User: The target is a RelE/StbE family addiction module toxin from Pseudomonadota.

Target sequence: MENKIEWTQKAIRELSKIDRRYHTAIRNKVNQLATFPQVNLDVKHLDGSTYRLRHGDYRIFFQYIEEVPKIIKIQKISRRTSQTYKN

Starting nanobody, numbered sequentially: EVQLVESGGGVVQPGGSLRLSCAASGFTFSTMRMYWYRQAAGIERELIASISSSGNTYYVDSVKGRFTISRDNSENTMYLQMNSLRAEDTGLYYCAASGLVPVGDLELRVTYWGQGTLVTVSS

Co-folded model of the target and the binder:
Amino acid sequence: MENKIEWTQKAIRELSKIDRRYHTAIRNKVNQLATFPQVNLDVKHLDGSTYRLRHGDYRIFFQYIEEVPKIIKIQKISRRTSQTYKN
Amino acid sequence: EVQLVESGGGVVQPGGSLRLSCAASGFTFSTMRMYWYRQAAGIERELIASISSSGNTYYVDSVKGRFTISRDNSENTMYLQMNSLRAEDTGLYYCAASGLVPVGDLELRVTYWGQGTLVTVSS
Repeated sequence: MENKIEWTQKAIRELSKIDRRYHTAIRNKVNQLATFPQVNLDVKHLDGSTYRLRHGDYRIFFQYIEEVPKIIKIQKISRRTSQTYKN
Repeated sequence: EVQLVESGGGVVQPGGSLRLSCAASGFTFSTMRMYWYRQAAGIERELIASISSSGNTYYVDSVKGRFTISRDNSENTMYLQMNSLRAEDTGLYYCAASGLVPVGDLELRVTYWGQGTLVTVSS
């Protein structure tokens, strides 16, 4: 049973500010979380149900909600900076 | 900017009625599936009713026959008519919307949430 992937308003605003040439690659990487945690991806557990997926210079923060249905909630996307965990 | 604003909550006696409204702005309302959720104190938020973009409805058994969900796409508003209210219907009622939203050349599945309106059923 695959996870449902949904995006927050914050995450889609942040994606829209990223150069469009990267949008498809980011969406495709995120869609691979449909089989999380059975994935071959650069994912780090942060705290609670929150994780970080690394894709190039970008860090994609998501929540994994283990209910029925299982949900991957894409919370924000940030570029590699000293403020990554704050944002 | 997306907003979902619930209204119509209040205090009512058992057996009474309330009509909740959810006013939507900042997105294409007519293409979205709309939902009512409720949350009693100390309990996880639960789906109680939904209505598709084409008007197909769903209700959980505990409200079926008592509650009616509807939508008016010309007013960007969803409603919940609640009749025969019971003490166990007390809680915070949330509006939600889900559907595909364009972002650049992509379409992504997004869920929007309101802030909730309080319904209290007490004798």

Reply: Every structure and effect described here comes from computational prediction of the interface, not from measurement.

User: What does G104W+R109V do in the binder's CDR3 loop?

Reply: It is predicted to weaken binding. Originally, Gly104 grazes the target's Arg20 and His23, and Arg109 makes a backbone-to-backbone hydrogen bond with target Trp7. The variant has no reliable pose, so contacts cannot show which swap is responsible.

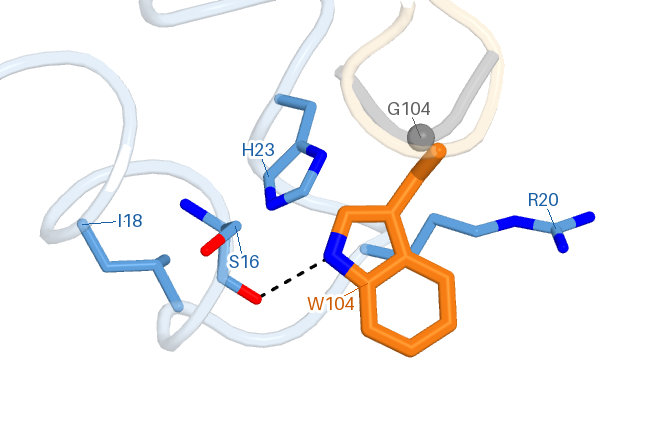
G104W near target Arg20 and His23, with the old side chain gray, the new one orange and target residues blue. Here and below, any dashes link polar atoms that lie close in one sampled model; the text counts only contacts that most of the models share.

User: And R109Y alone?

Reply: This variant is expected to be a stronger binder and becomes the baseline. Tyr109 keeps the backbone bond, lies against the target's Lys4 and Glu6, and hydrogen-bonds to Lys4. Its ring probably suits these strand residues better than a positive charge near lysine does.

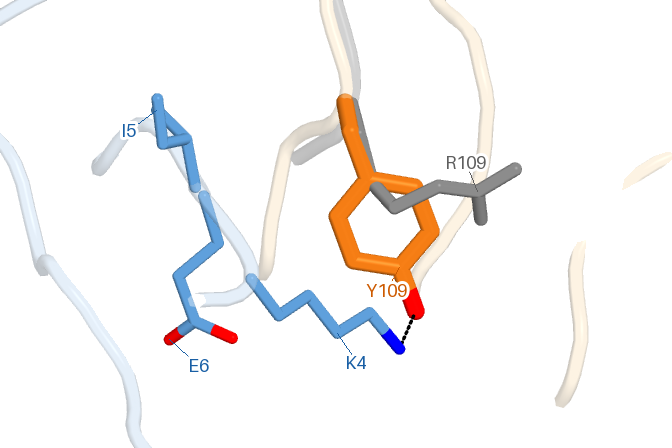
R109Y beside target Lys4, Ile5 and Glu6.

User: What about L106S?

Reply: Binding is predicted to weaken sharply. Leu106 rests against His23 and Arg27 on a target helix, whereas the serine variant cannot be placed confidently. A small polar group probably cannot cover that surface.

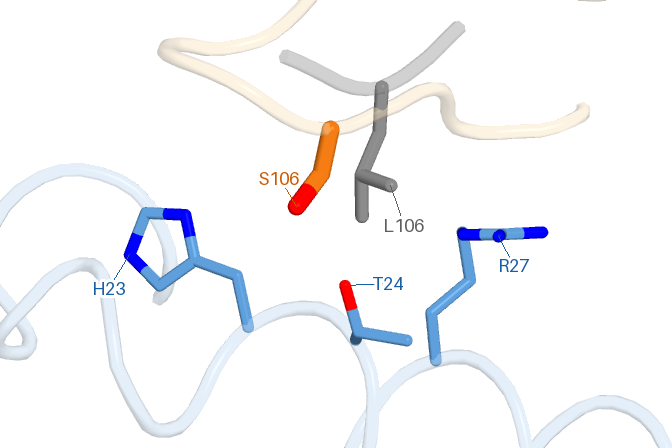
L106S beside target His23, Thr24 and Arg27.

User: How does Y109R+V110T fare?

Reply: It is expected to be a weaker binder. Arg109 gives up tyrosine's contacts with target Lys4 and Glu6. Val110 sat against target Trp7 and Ile12; Thr110 still touches Ile12 and hydrogen-bonds to Gln9 and the Trp7 backbone. Losing tyrosine is the likelier cause, given its earlier benefit.

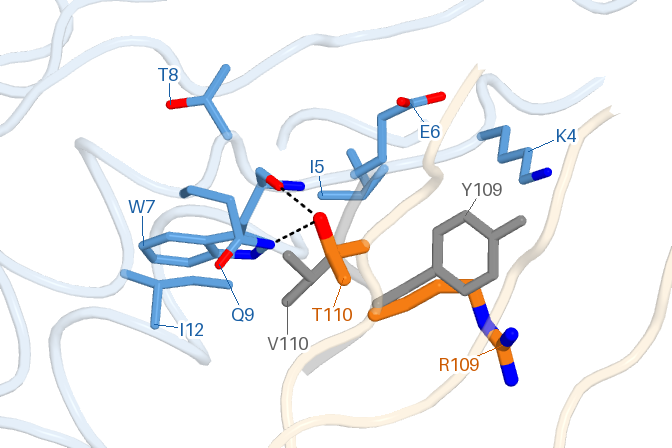
Y109R+V110T along target Lys4 to Gln9 and Ile12.

User: What happens with T111Y?

Reply: The swap is predicted to weaken binding greatly. Thr111 hydrogen-bonds to target Glu6 and, backbone to backbone, to Trp7. Tyr111 only skims that strand, the binder shifts, and Tyr109 loses its bond to target Lys4. The ring may be too bulky here.

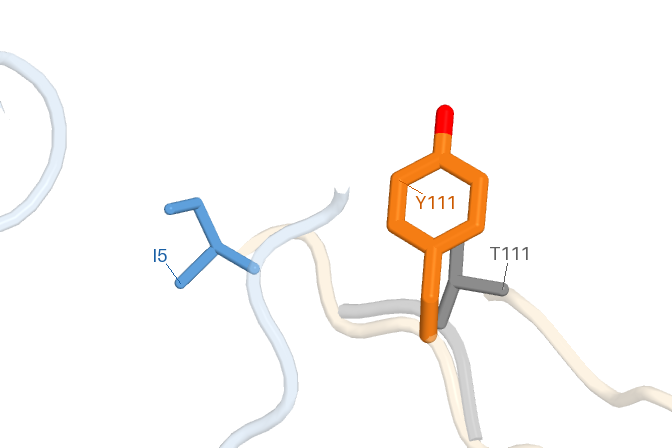
T111Y near target Ile5, with the old binder laid onto the new pose.

User: And V110T+T111V?

Reply: The pair is predicted to strengthen binding, and both swaps join the baseline. Thr110 trades valine's packing for a hydrogen bond to the target's Trp7 backbone, while Val111 trades threonine's hydrogen bonds for packing against target Glu6. Binder Leu108 loses contact with target Ile12, and Tyr109 its bond to Lys4. This mixed picture does not clearly explain the gain.

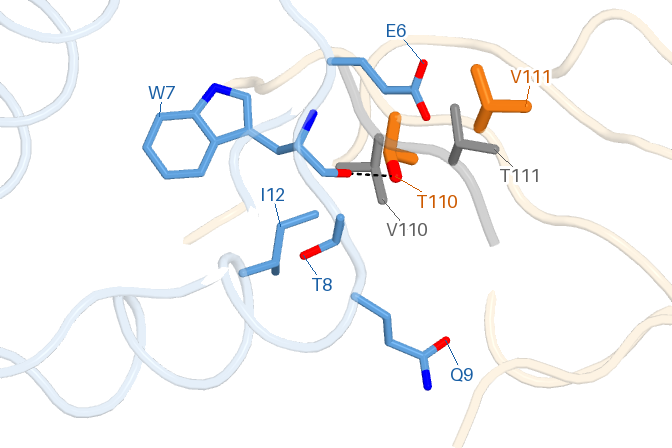
V110T+T111V beside target Glu6, Trp7, Gln9 and Ile12.

User: What comes of M32Y+V103L+E107L+Y112I?

Reply: A stronger binder is expected, and all four swaps carry forward. Val103 touched target Ile12 and Leu15; the longer Leu103 reaches Leu15, Ser16 and His23. Unlike Glu107, Leu107 has a steady contact, a backbone hydrogen bond to target Arg27. Position 32 in CDR1 still has none, and 112 still just brushes target Gln9.

Elsewhere, binder Val101 and Leu108 gain contact with target Ile12 and Thr110 bonds to target Gln9, while Asp105 loses its salt bridge to target Arg20. Better coverage of the helices may help, but no single swap can take the credit.

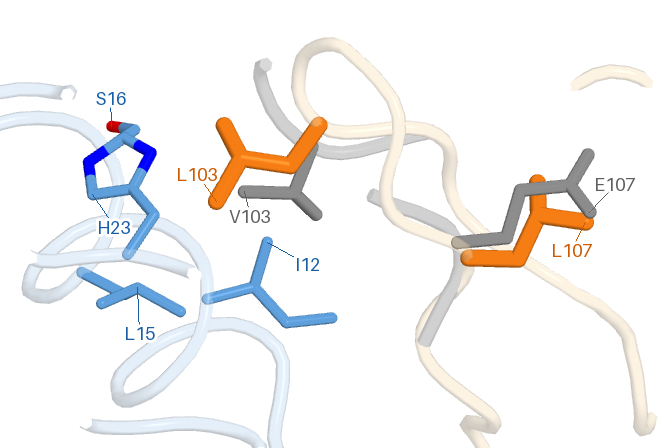
V103L+E107L with target Ile12, Leu15, Ser16 and His23.

User: How about L107Y+L108Q?

Reply: This is expected to be a much weaker binder, with no dependable pose. In the baseline, Leu107 bonds through its backbone to target Arg27, and Leu108 covers target Trp7 and Ile12. Polar glutamine plausibly suits that greasy patch poorly, though tyrosine may contribute.

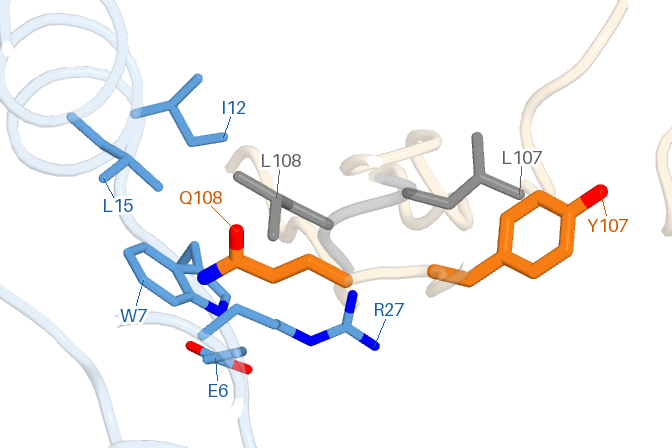
L107Y+L108Q laid onto the earlier pose, near target Trp7, Ile12 and Arg27.

User: What does Y109L do?

Reply: It is predicted to weaken binding substantially. Leu109 retains the backbone bond to target Trp7 and contact with Lys4, but no longer lies against Glu6. Hydrophobicity alone seems insufficient, and the broad ring may be needed to span both side chains.

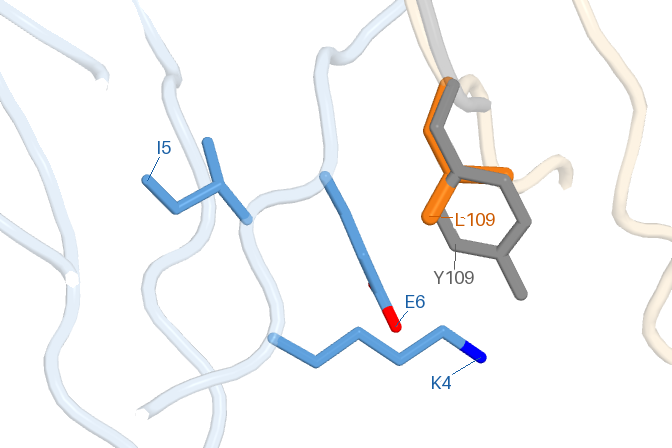
Y109L beside target Lys4, Ile5 and Glu6.

User: And L106H+Y109D?

Reply: A far weaker binder is expected. Leu106 touches target His23, Thr24 and Arg27, but His106 keeps only His23. Asp109 loses tyrosine's packing and backbone bond, and the pose shifts. Both swaps erode contacts, so either could be responsible.

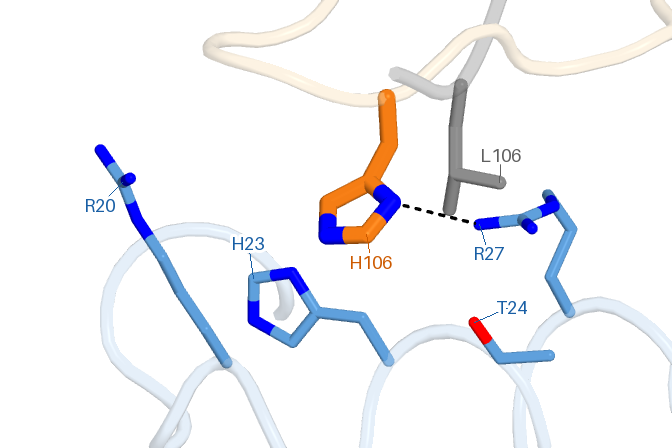
L106H near target Arg20, His23, Thr24 and Arg27.

User: What about L103T+Y109L?

Reply: Binding is predicted to weaken markedly, and no trustworthy pose emerges. Y109L is already costly alone, so it is unclear whether shortening Leu103, which covers target Leu15, Ser16 and His23, adds harm.

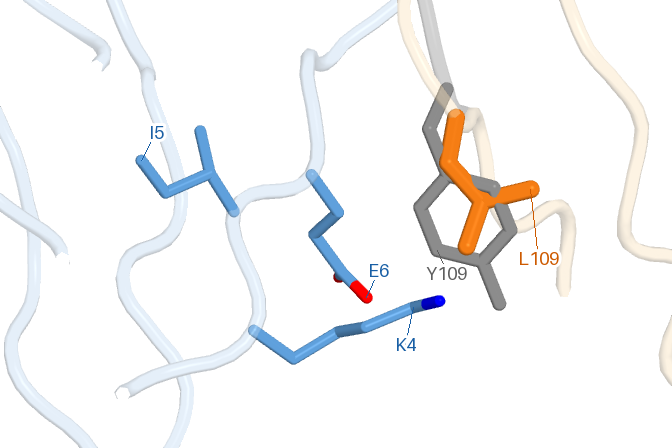
Y109L laid onto the earlier pose, beside target Lys4 and Glu6.

User: How does V101N+L108E compare?

Reply: It is expected to be a much weaker binder, and its placement is uncertain. Val101 and Leu108 both lean on target Ile12, with Leu108 also on Trp7. An amide and an acid would probably pay heavily to shed water against that patch.

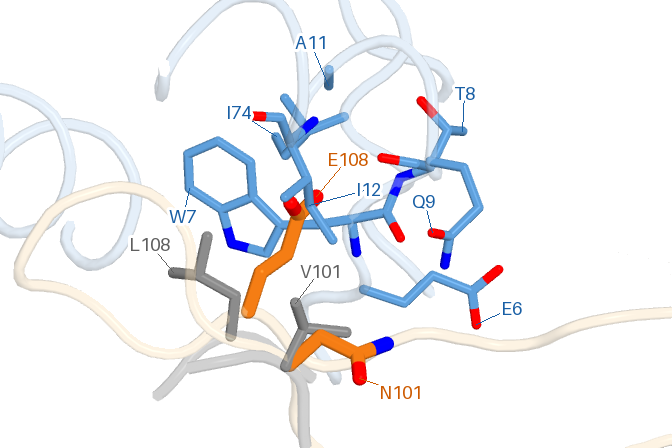
V101N+L108E laid onto the earlier pose, near target Trp7, Gln9 and Ile12.

User: What happens with L103Y+V111R?

Reply: These swaps are predicted to weaken binding greatly. Arg111 keeps valine's contact with target Glu6 and adds a salt bridge. Tyr103 leaves target Leu15, Ser16 and His23 for Ile12 and a hydrogen bond to Gln9, while binder Val101 loses Ile12. The new polar bonds apparently do not offset the lost packing.

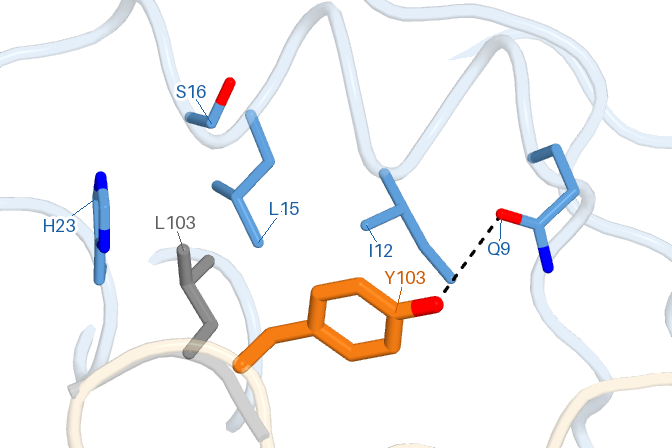
L103Y among target Gln9, Ile12, Leu15, Ser16 and His23.

User: And Y109L+T110W?

Reply: The expectation is a far weaker binder, with no reliable pose. Tryptophan lacks the hydroxyl of Thr110, which bonds to target Gln9 and the Trp7 backbone, but Y109L alone could account for the drop.

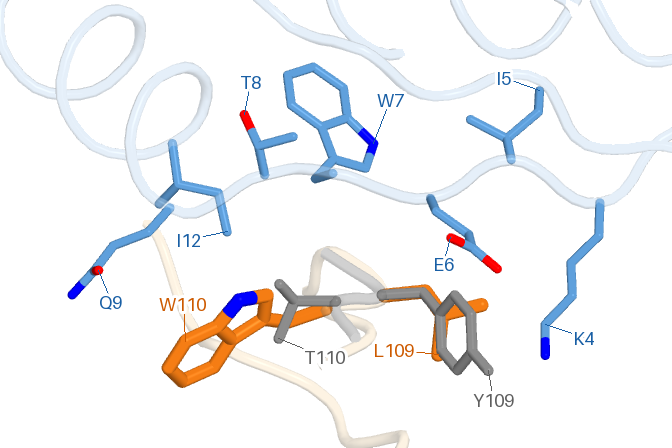
Y109L+T110W along target Lys4 to Gln9 and Ile12.

User: What does L108D+Y109H do?

Reply: It is predicted to weaken binding severely, leaving the new contacts uncertain. Aspartate puts a charge where leucine met target Trp7 and Ile12, and histidine offers target Lys4 and Glu6 a smaller ring. Either may hurt.

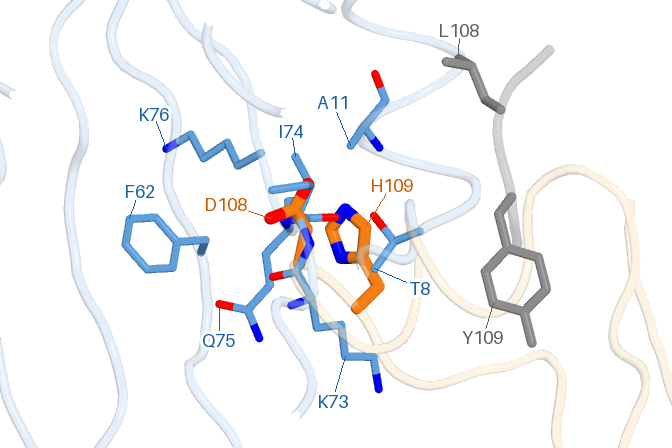
L108D+Y109H laid onto the earlier pose, with target Thr8, Ala11, Phe62 and Lys73 to Lys76.

User: How about L108F+Y109N?

Reply: This variant is expected to be a much weaker binder. Phe108 keeps target Trp7 and Ile12 and adds Leu15 and Arg27. Asn109, however, retains only the backbone bond, and Thr110 loses its bond to target Gln9. The missing tyrosine ring is a likely cause, though phenylalanine's own effect is unknown.

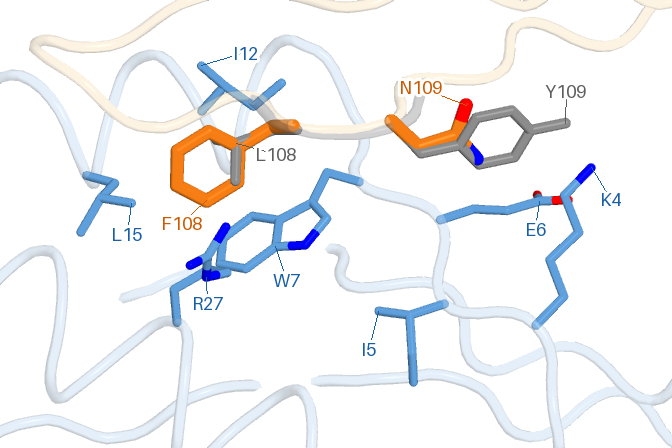
L108F+Y109N with target Lys4, Glu6, Trp7, Ile12, Leu15 and Arg27.

User: And L107G?

Reply: Predicted binding is essentially unchanged, so the baseline keeps Leu107. Its backbone bond to target Arg27 gives way to a glancing contact, suggesting that neither that bond nor the side chain contributes much.

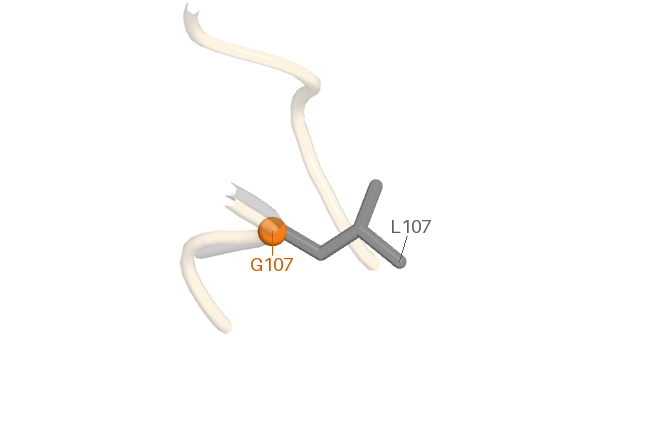
L107G, with no target residue close enough to draw.

User: What comes of D105G+L107P+T110I+V111T?

Reply: Together they are predicted to weaken binding sharply, with no dependable pose to explain why. Asp105 has no steady contact to lose, but glycine and proline could reshape the loop. Ile110 lacks threonine's hydrogen-bonding hydroxyl, and Thr111 replaces the valine resting on target Glu6.

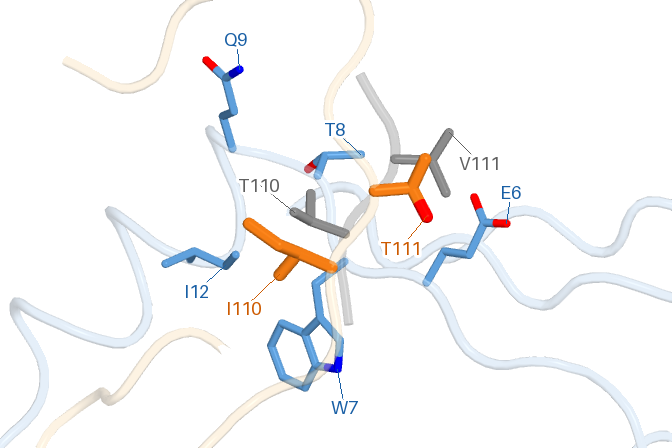
T110I+V111T beside target Glu6, Trp7, Gln9 and Ile12.

User: Which design comes out best overall?

Reply: The baseline carrying M32Y+V103L+E107L+R109Y+V110T+T111V+Y112I is expected to be a much stronger binder than the start, and its interface is confidently modelled.

Its sequence: EVQLVESGGGVVQPGGSLRLSCAASGFTFSTYRMYWYRQAAGIERELIASISSSGNTYYVDSVKGRFTISRDNSENTMYLQMNSLRAEDTGLYYCAASGLVPLGDLLLYTVIWGQGTLVTVSS

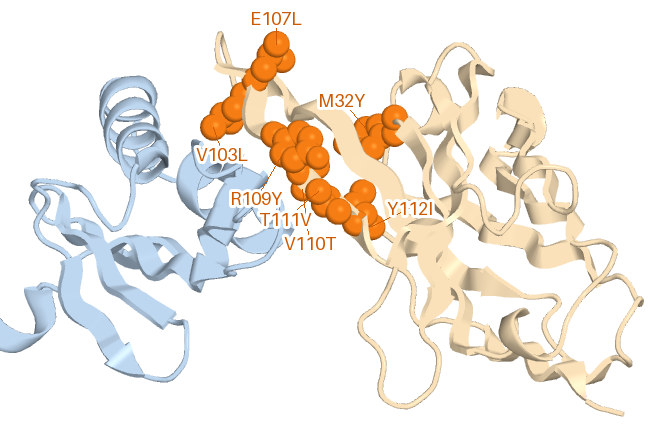
The final complex, with the target pale blue, the binder pale orange and side chains that differ from the start as orange spheres.

User: What does this target want from a binder?

Reply: The predictions favor a CDR3 that pairs with the target's strand at Trp7 and covers the neighboring helices with nonpolar side chains. The clearest preferences are binder Tyr109, spanning target Lys4 and Glu6, and Leu106, against target His23, Thr24 and Arg27.

Combined swaps also support binder Val101 and Leu108 around target Ile12, Leu103 against target Leu15, Ser16 and His23, and a compact pair of hydrogen-bonding Thr110 and nonpolar Val111. Position 107 can do without its side chain.

The predictions argue against shrinking 106 to serine, removing the tyrosine at 109 or putting a large ring at 111. Less directly, they disfavor polar or charged residues at 108 and trading helix packing for extra polar bonds.